Scientist: How does a small helical protein grip a surface that mixes exposed aromatic rings with charged side chains, many of them arginines? That is the problem posed by this site on an EndoU domain-containing protein from Azospirillum agricola.

The target sequence is MPLASGTSVRDGTATPLPADIASFFRGIPLTPALGHHIQHAEVRGEGNRLVGFHHAPNGVVPRDITTVSREAPDRNGVYRIVYTHASAPGAGSKGTTMFPDRMSHQEIMNAVRHALDNPTHWNGTSYFEGPSGHGFTIGGHIRDGVIGTAFPISETPFKT

The starting 75-residue minibinder is MEYESYLAFVRVMHGLEFDADSQKEMEQYKEWLKEELRKVELTPEVRKEILDILSKMGPDFDKVKKELKEVMKEQ

Colleague: All structures and outcomes here are computed rather than measured, with each effect drawn from a comparison of predicted interfaces. At the start, the binder's first helix does most of the touching, setting Phe18 against the target's strands and pairing Arg11 with target Glu129. The other two helices add contacts, including salt bridges to target arginines.

Scientist: Is the predicted effect of E45T on affinity positive, negative, or null?

Colleague: Negative. Glu45, in the binder's third helix, only grazes target Thr160. Threonine rests against target Phe158, but the binder shifts and its Lys56 loses hydrogen bonds to the target backbone, which may outweigh the new packing.

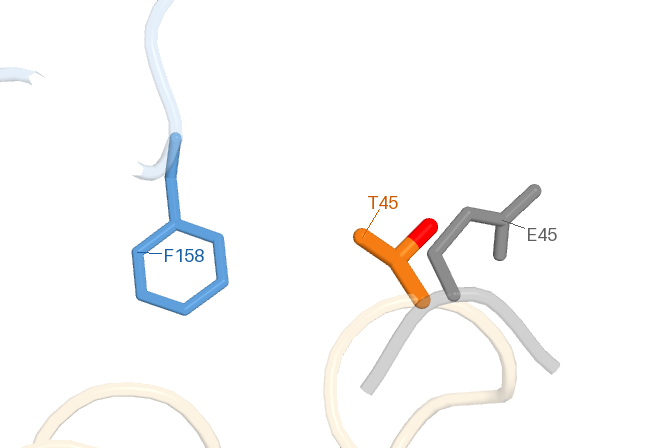
E45T is shown near target Phe158, with the old side chain gray, the new one orange and target residues blue. Here and below, any dashes link polar atoms that lie close in one sampled model; the text counts only contacts that most of the models share.

Scientist: Is Q28W expected to make the binder bind better?

Colleague: No, predicted binding is far worse. Gln28, in the second helix, lightly brushes target Thr125, and with tryptophan there is no reliable bound arrangement. The large ring may not fit beside that polar loop.

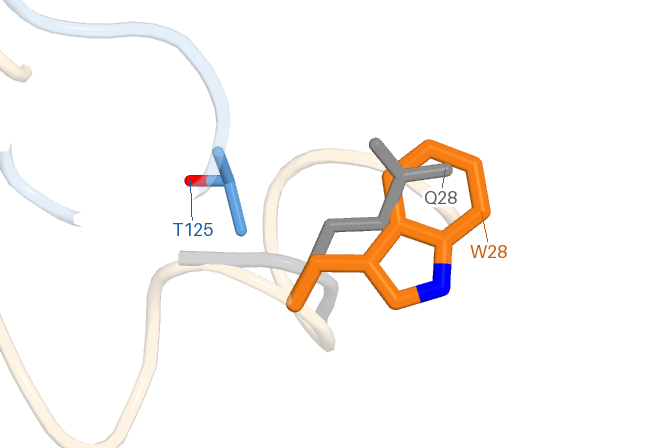
Q28W is overlaid on the earlier pose beside target Thr125.

Scientist: What is the expected outcome of Y3W relative to the best design so far?

Colleague: Binding is likely impaired. Tyr3, early in the first helix, skims target Ile153, Ser154 and Glu155. Tryptophan lies against target Arg10 with the binder docked differently, so the larger ring may favor a poorer overall placement.

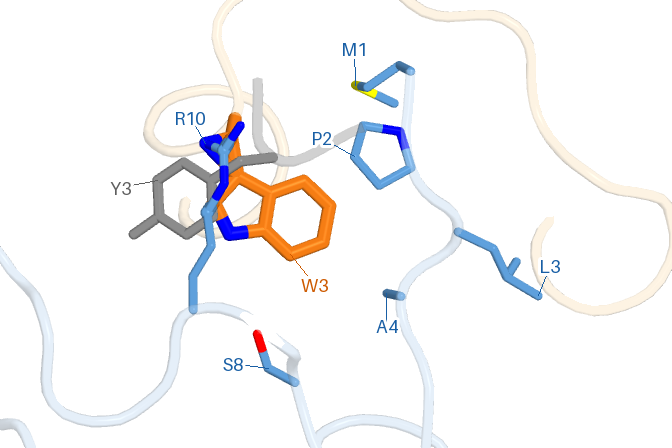
Y3W appears in the new pose with target Arg10, Ser8 and the target's N-terminal residues.

Scientist: How does predicted affinity change with F18I?

Colleague: It falls sharply. The binder's Phe18 nestles against target His141, Arg143 and Thr149, whereas isoleucine finds no lasting partner and the binder moves. A branched side chain probably cannot reproduce the broad contact that a flat ring makes with histidine and arginine.

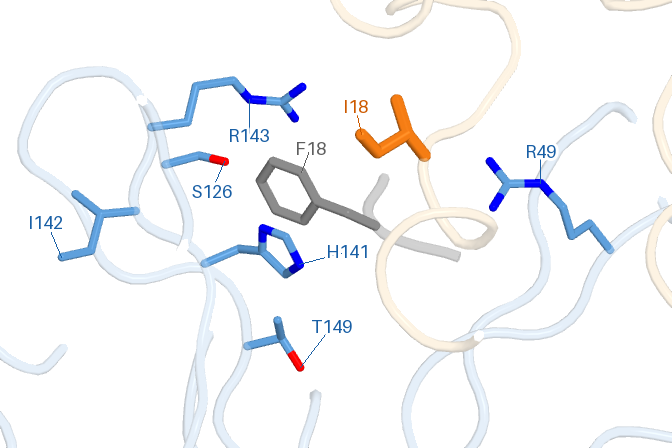
F18I is shown with target His141, Ile142, Arg143 and Thr149.

Scientist: Does the variant with F9W and D19E gain or lose affinity?

Colleague: It loses predicted affinity. In the first helix, Phe9 has no stable contact, while Trp9 reaches target Arg80, Thr97 and Phe158. Glu19 trades Asp19's salt bridge to target Arg44 for one to Arg143, and hydrogen-bonds to Ser126 and His141. Contacts lost by binder Arg11 and Lys56 may offset these gains, but neither swap can be singled out.

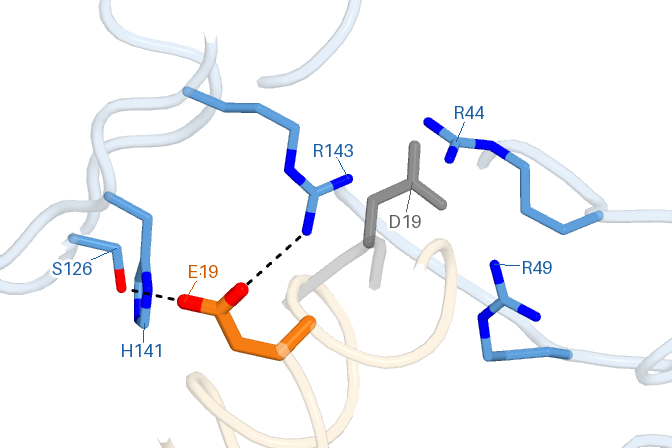
D19E is shown with target Arg44, Ser126, His141 and Arg143.

Scientist: Is the modelled effect of F18N positive, negative, or null?

Colleague: Strongly negative. The binder shifts, and asparagine leaves the ring's patch for target His54, Phe151 and a hydrogen bond to Thr96. Binder Glu49 also loses its salt bridge. With both a greasy and a polar replacement faring badly, the ring itself seems important.

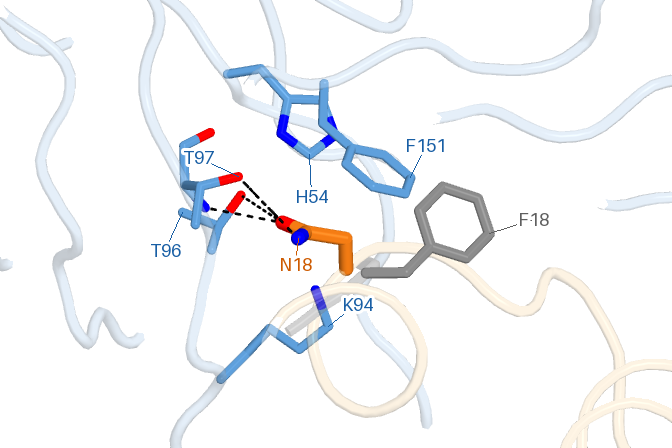
F18N appears in the new pose with target His54, Thr96 and Phe151.

Scientist: Do Y3K and R11A together improve binding?

Colleague: No, computed binding is much worse, with no dependable docking. Binder Arg11 lies along target His121 and Tyr127 while pairing with Glu129, and alanine has neither the reach nor the charge for that. Tyr3's light contacts are also at stake, so the cause is not isolated.

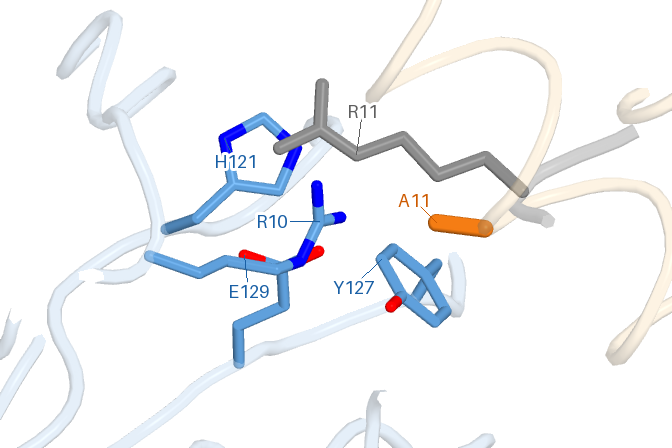
R11A is shown with target His121, Tyr127 and Glu129.

Scientist: What should we expect from E49R against the best design so far?

Colleague: Binding is likely severely impaired. Glu49, in the third helix, forms a salt bridge with target Arg80. Its replacement holds no contact, the pose shifts, and binder Glu17 parts from target Lys94. Reversing the charge plausibly turns attraction into repulsion.

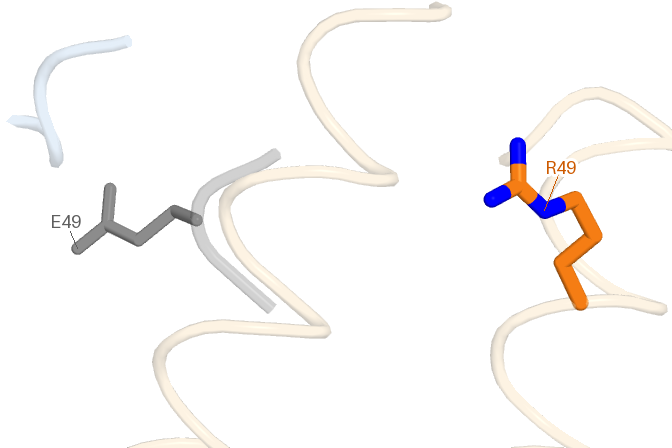
E49R appears in the new pose, with no target residue near enough to draw.

Scientist: What happens to predicted affinity with A20I?

Colleague: It rises, and the swap is carried forward. Ala20, at the end of the first helix, grazes target Arg49 and Arg143, and isoleucine merely grazes Arg143, so local contacts do not explain the gain. Farther off, binder Tyr3 engages target Ser154 and Pro157, and binder Leu7 meets target Val9, though some other packing is lost.

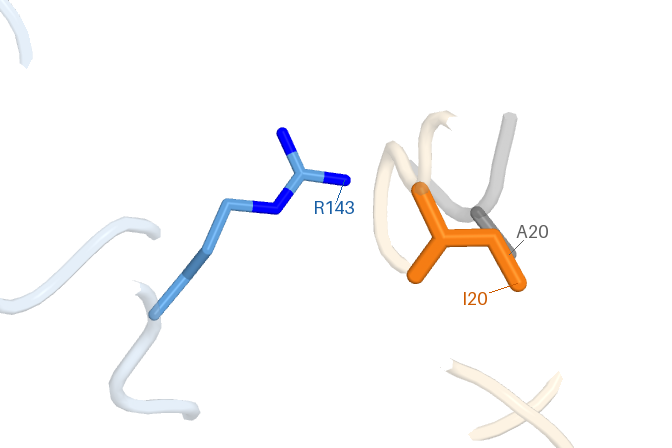
A20I is shown beside target Arg143.

Scientist: Is affinity gained or lost with R11L and D19Q?

Colleague: Much is predicted to be lost, and no trustworthy pose emerges. Both swaps remove a charge used in a salt bridge, Arg11's with target Glu129 and Asp19's with target Arg44. Either or both could be responsible.

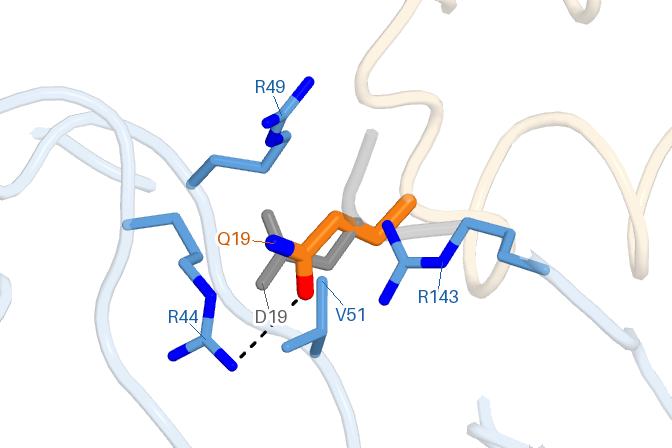
D19Q is shown with target Arg44, Arg49, Val51 and Arg143.

Scientist: Is the computed effect of F9Y with R11M positive, negative, or null?

Colleague: Very negative, with the binder's placement left uncertain. Phe9 only just reaches target Phe158, and tyrosine adds a hydroxyl there. Methionine keeps much of Arg11's length but cannot form its salt bridge to target Glu129. That suggests the charge matters, though the pair cannot prove it.

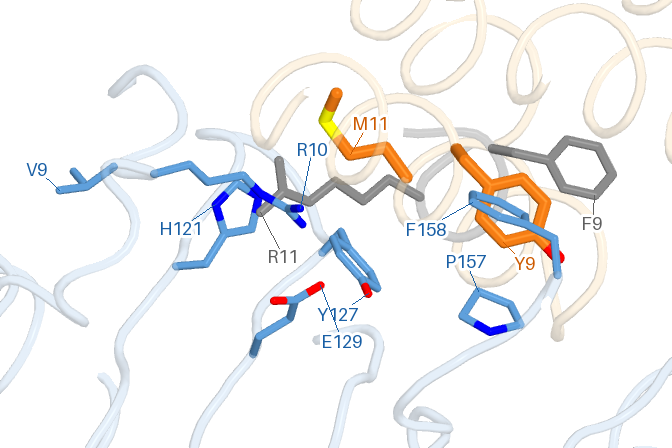
R11M and F9Y are shown with target His121, Tyr127, Glu129 and Phe158.

Scientist: Does combining M1W and R11F give better binding?

Colleague: No, modelled binding is far weaker, without a convincing complex. The binder's terminal Met1 makes only glancing contact with target Pro157. Phenylalanine could in principle replace Arg11's packing against target Tyr127, but not its pairing with Glu129. The tryptophan may also contribute to the loss.

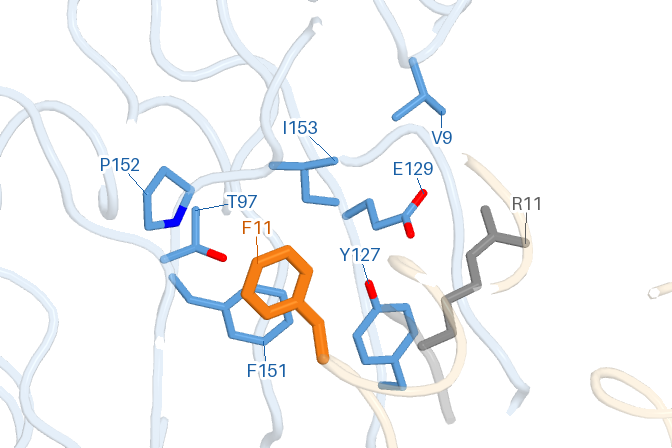
R11F is overlaid on the earlier pose with target Tyr127, Glu129, Phe151 and Ile153.

Scientist: How is Q23P with Y29N expected to compare with the best design so far?

Colleague: Binding is likely improved, and both second-helix swaps are kept. Tyr29 hardly engages target Asn123, Thr125 and Ser126, whereas asparagine hydrogen-bonds to each, so a compact amide appears to suit that loop. Neither Gln23 nor Pro23 holds a target contact, but proline could stiffen the backbone, and the credit belongs to the pair.

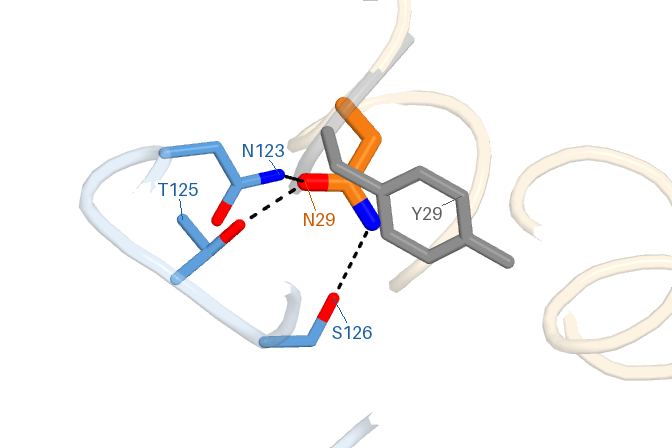
Y29N is shown with target Asn123, Thr125 and Ser126.

Scientist: How does predicted affinity respond to I20T with E25S?

Colleague: It drops steeply. Ile20 now leans on target Arg49, and threonine keeps that contact while adding hydrogen bonds. Serine, however, scarcely reaches target Arg143, which Glu25 lies against. The binder shifts and its Tyr3 loses contacts, so the new bonds apparently fail to compensate.

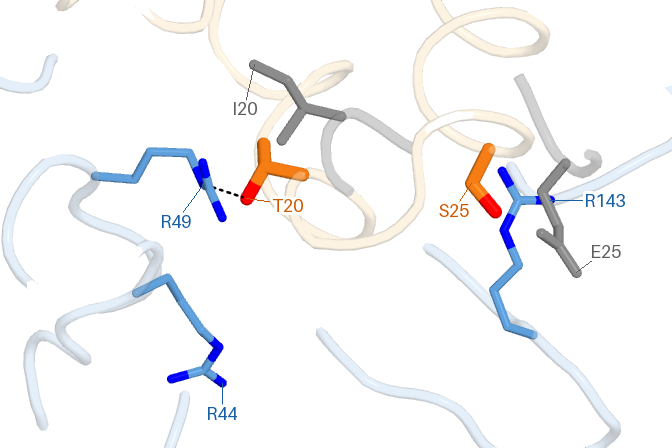
I20T and E25S are shown with target Arg44, Arg49 and Arg143.

Scientist: Does the D19Y variant gain or lose affinity?

Colleague: It gains predicted affinity and becomes the best design so far. Asp19 at this stage forms a salt bridge with target Arg143. Tyrosine gives that up to rest against target His141 and hydrogen-bond to Asn123 and Ser126. A ring tipped with a hydroxyl seems well matched to a histidine beside a polar loop.

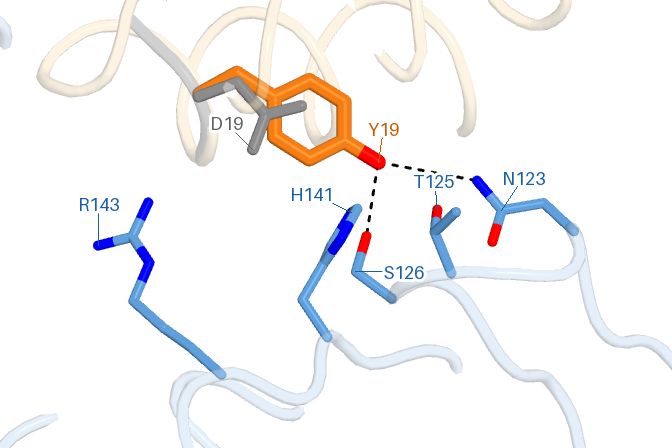
D19Y is shown with target Asn123, Ser126, His141 and Arg143.

Scientist: Is E45R positive, negative, or null for predicted affinity?

Colleague: Roughly null, so Glu45 stays. Glutamate touches target Thr160, while arginine lies against Phe158 and pairs with Glu71. It also approaches target Arg80, and that repulsion may cancel the benefit.

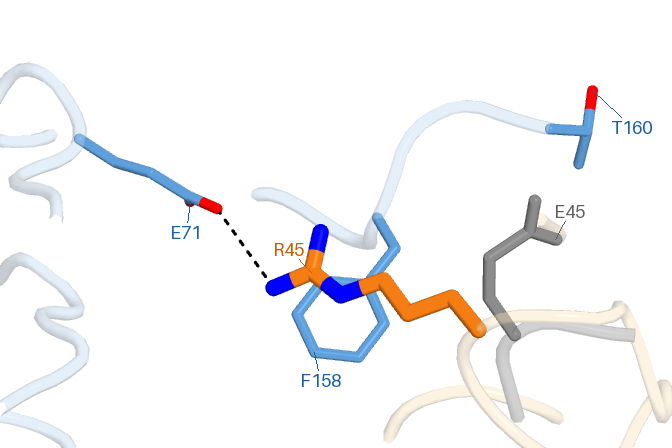
E45R is shown with target Glu71, Phe158 and Thr160.

Scientist: Does I53M make the binder bind better?

Colleague: No, expected binding stays about the same, and Ile53 remains. This third-helix residue sits against target Arg49, a contact methionine does not keep. Binder Ile20 and Asp21 move from target Arg44 to Arg49, perhaps making up the difference.

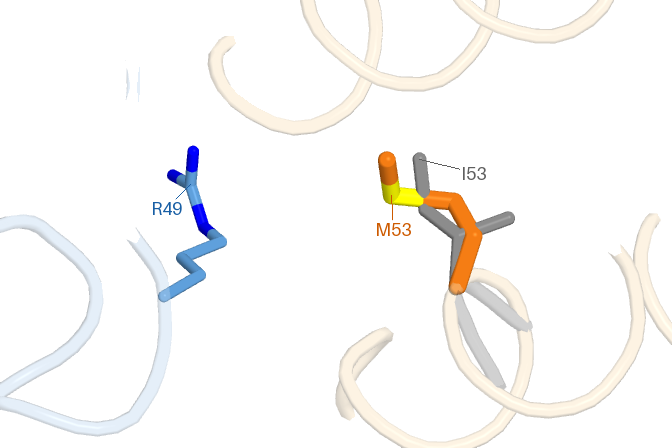
I53M is shown beside target Arg49.

Scientist: Which design comes out best overall?

Colleague: The one carrying D19Y, A20I, Q23P and Y29N. It is predicted to bind far better than the start, with a confidently modelled interface.

Its sequence is MEYESYLAFVRVMHGLEFYIDSPKEMEQNKEWLKEELRKVELTPEVRKEILDILSKMGPDFDKVKKELKEVMKEQ

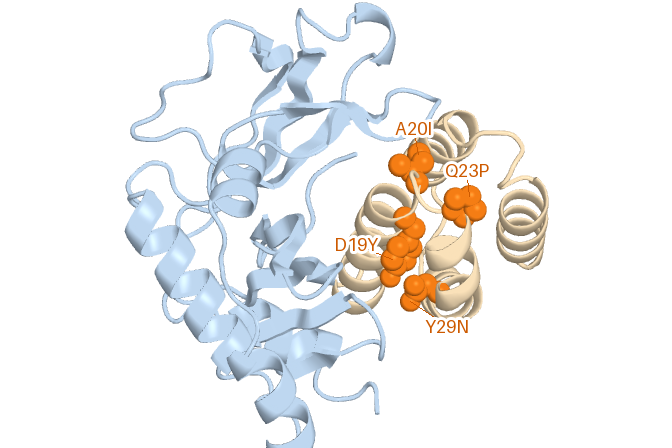
The whole final complex shows the target in pale blue and the binder in pale orange, with side chains that differ from the start as orange spheres.

Scientist: What does this target want from a binder?

Colleague: The predictions favor a first helix that presents rings: Phe18 against target His141, Arg143 and Thr149, Tyr19 reaching the polar loop, and Tyr3 and Tyr6 near target Pro157. They favor a long, positive side chain at binder position 11, facing target Tyr127 and Glu129, although every replacement there comes with a second swap. Isoleucine is preferred to alanine at position 20, and the hydrogen-bonding Asn29 is favored together with Pro23. Around these, acidic binder residues meet the target's positive charges, notably Glu49 opposite target Arg80.

The predictions argue against removing the ring at binder position 18, reversing the charge at 49, placing tryptophan at 3 or 28, or using threonine at 45. They also disfavor new local contacts that come at the price of displacing the rest of the binder.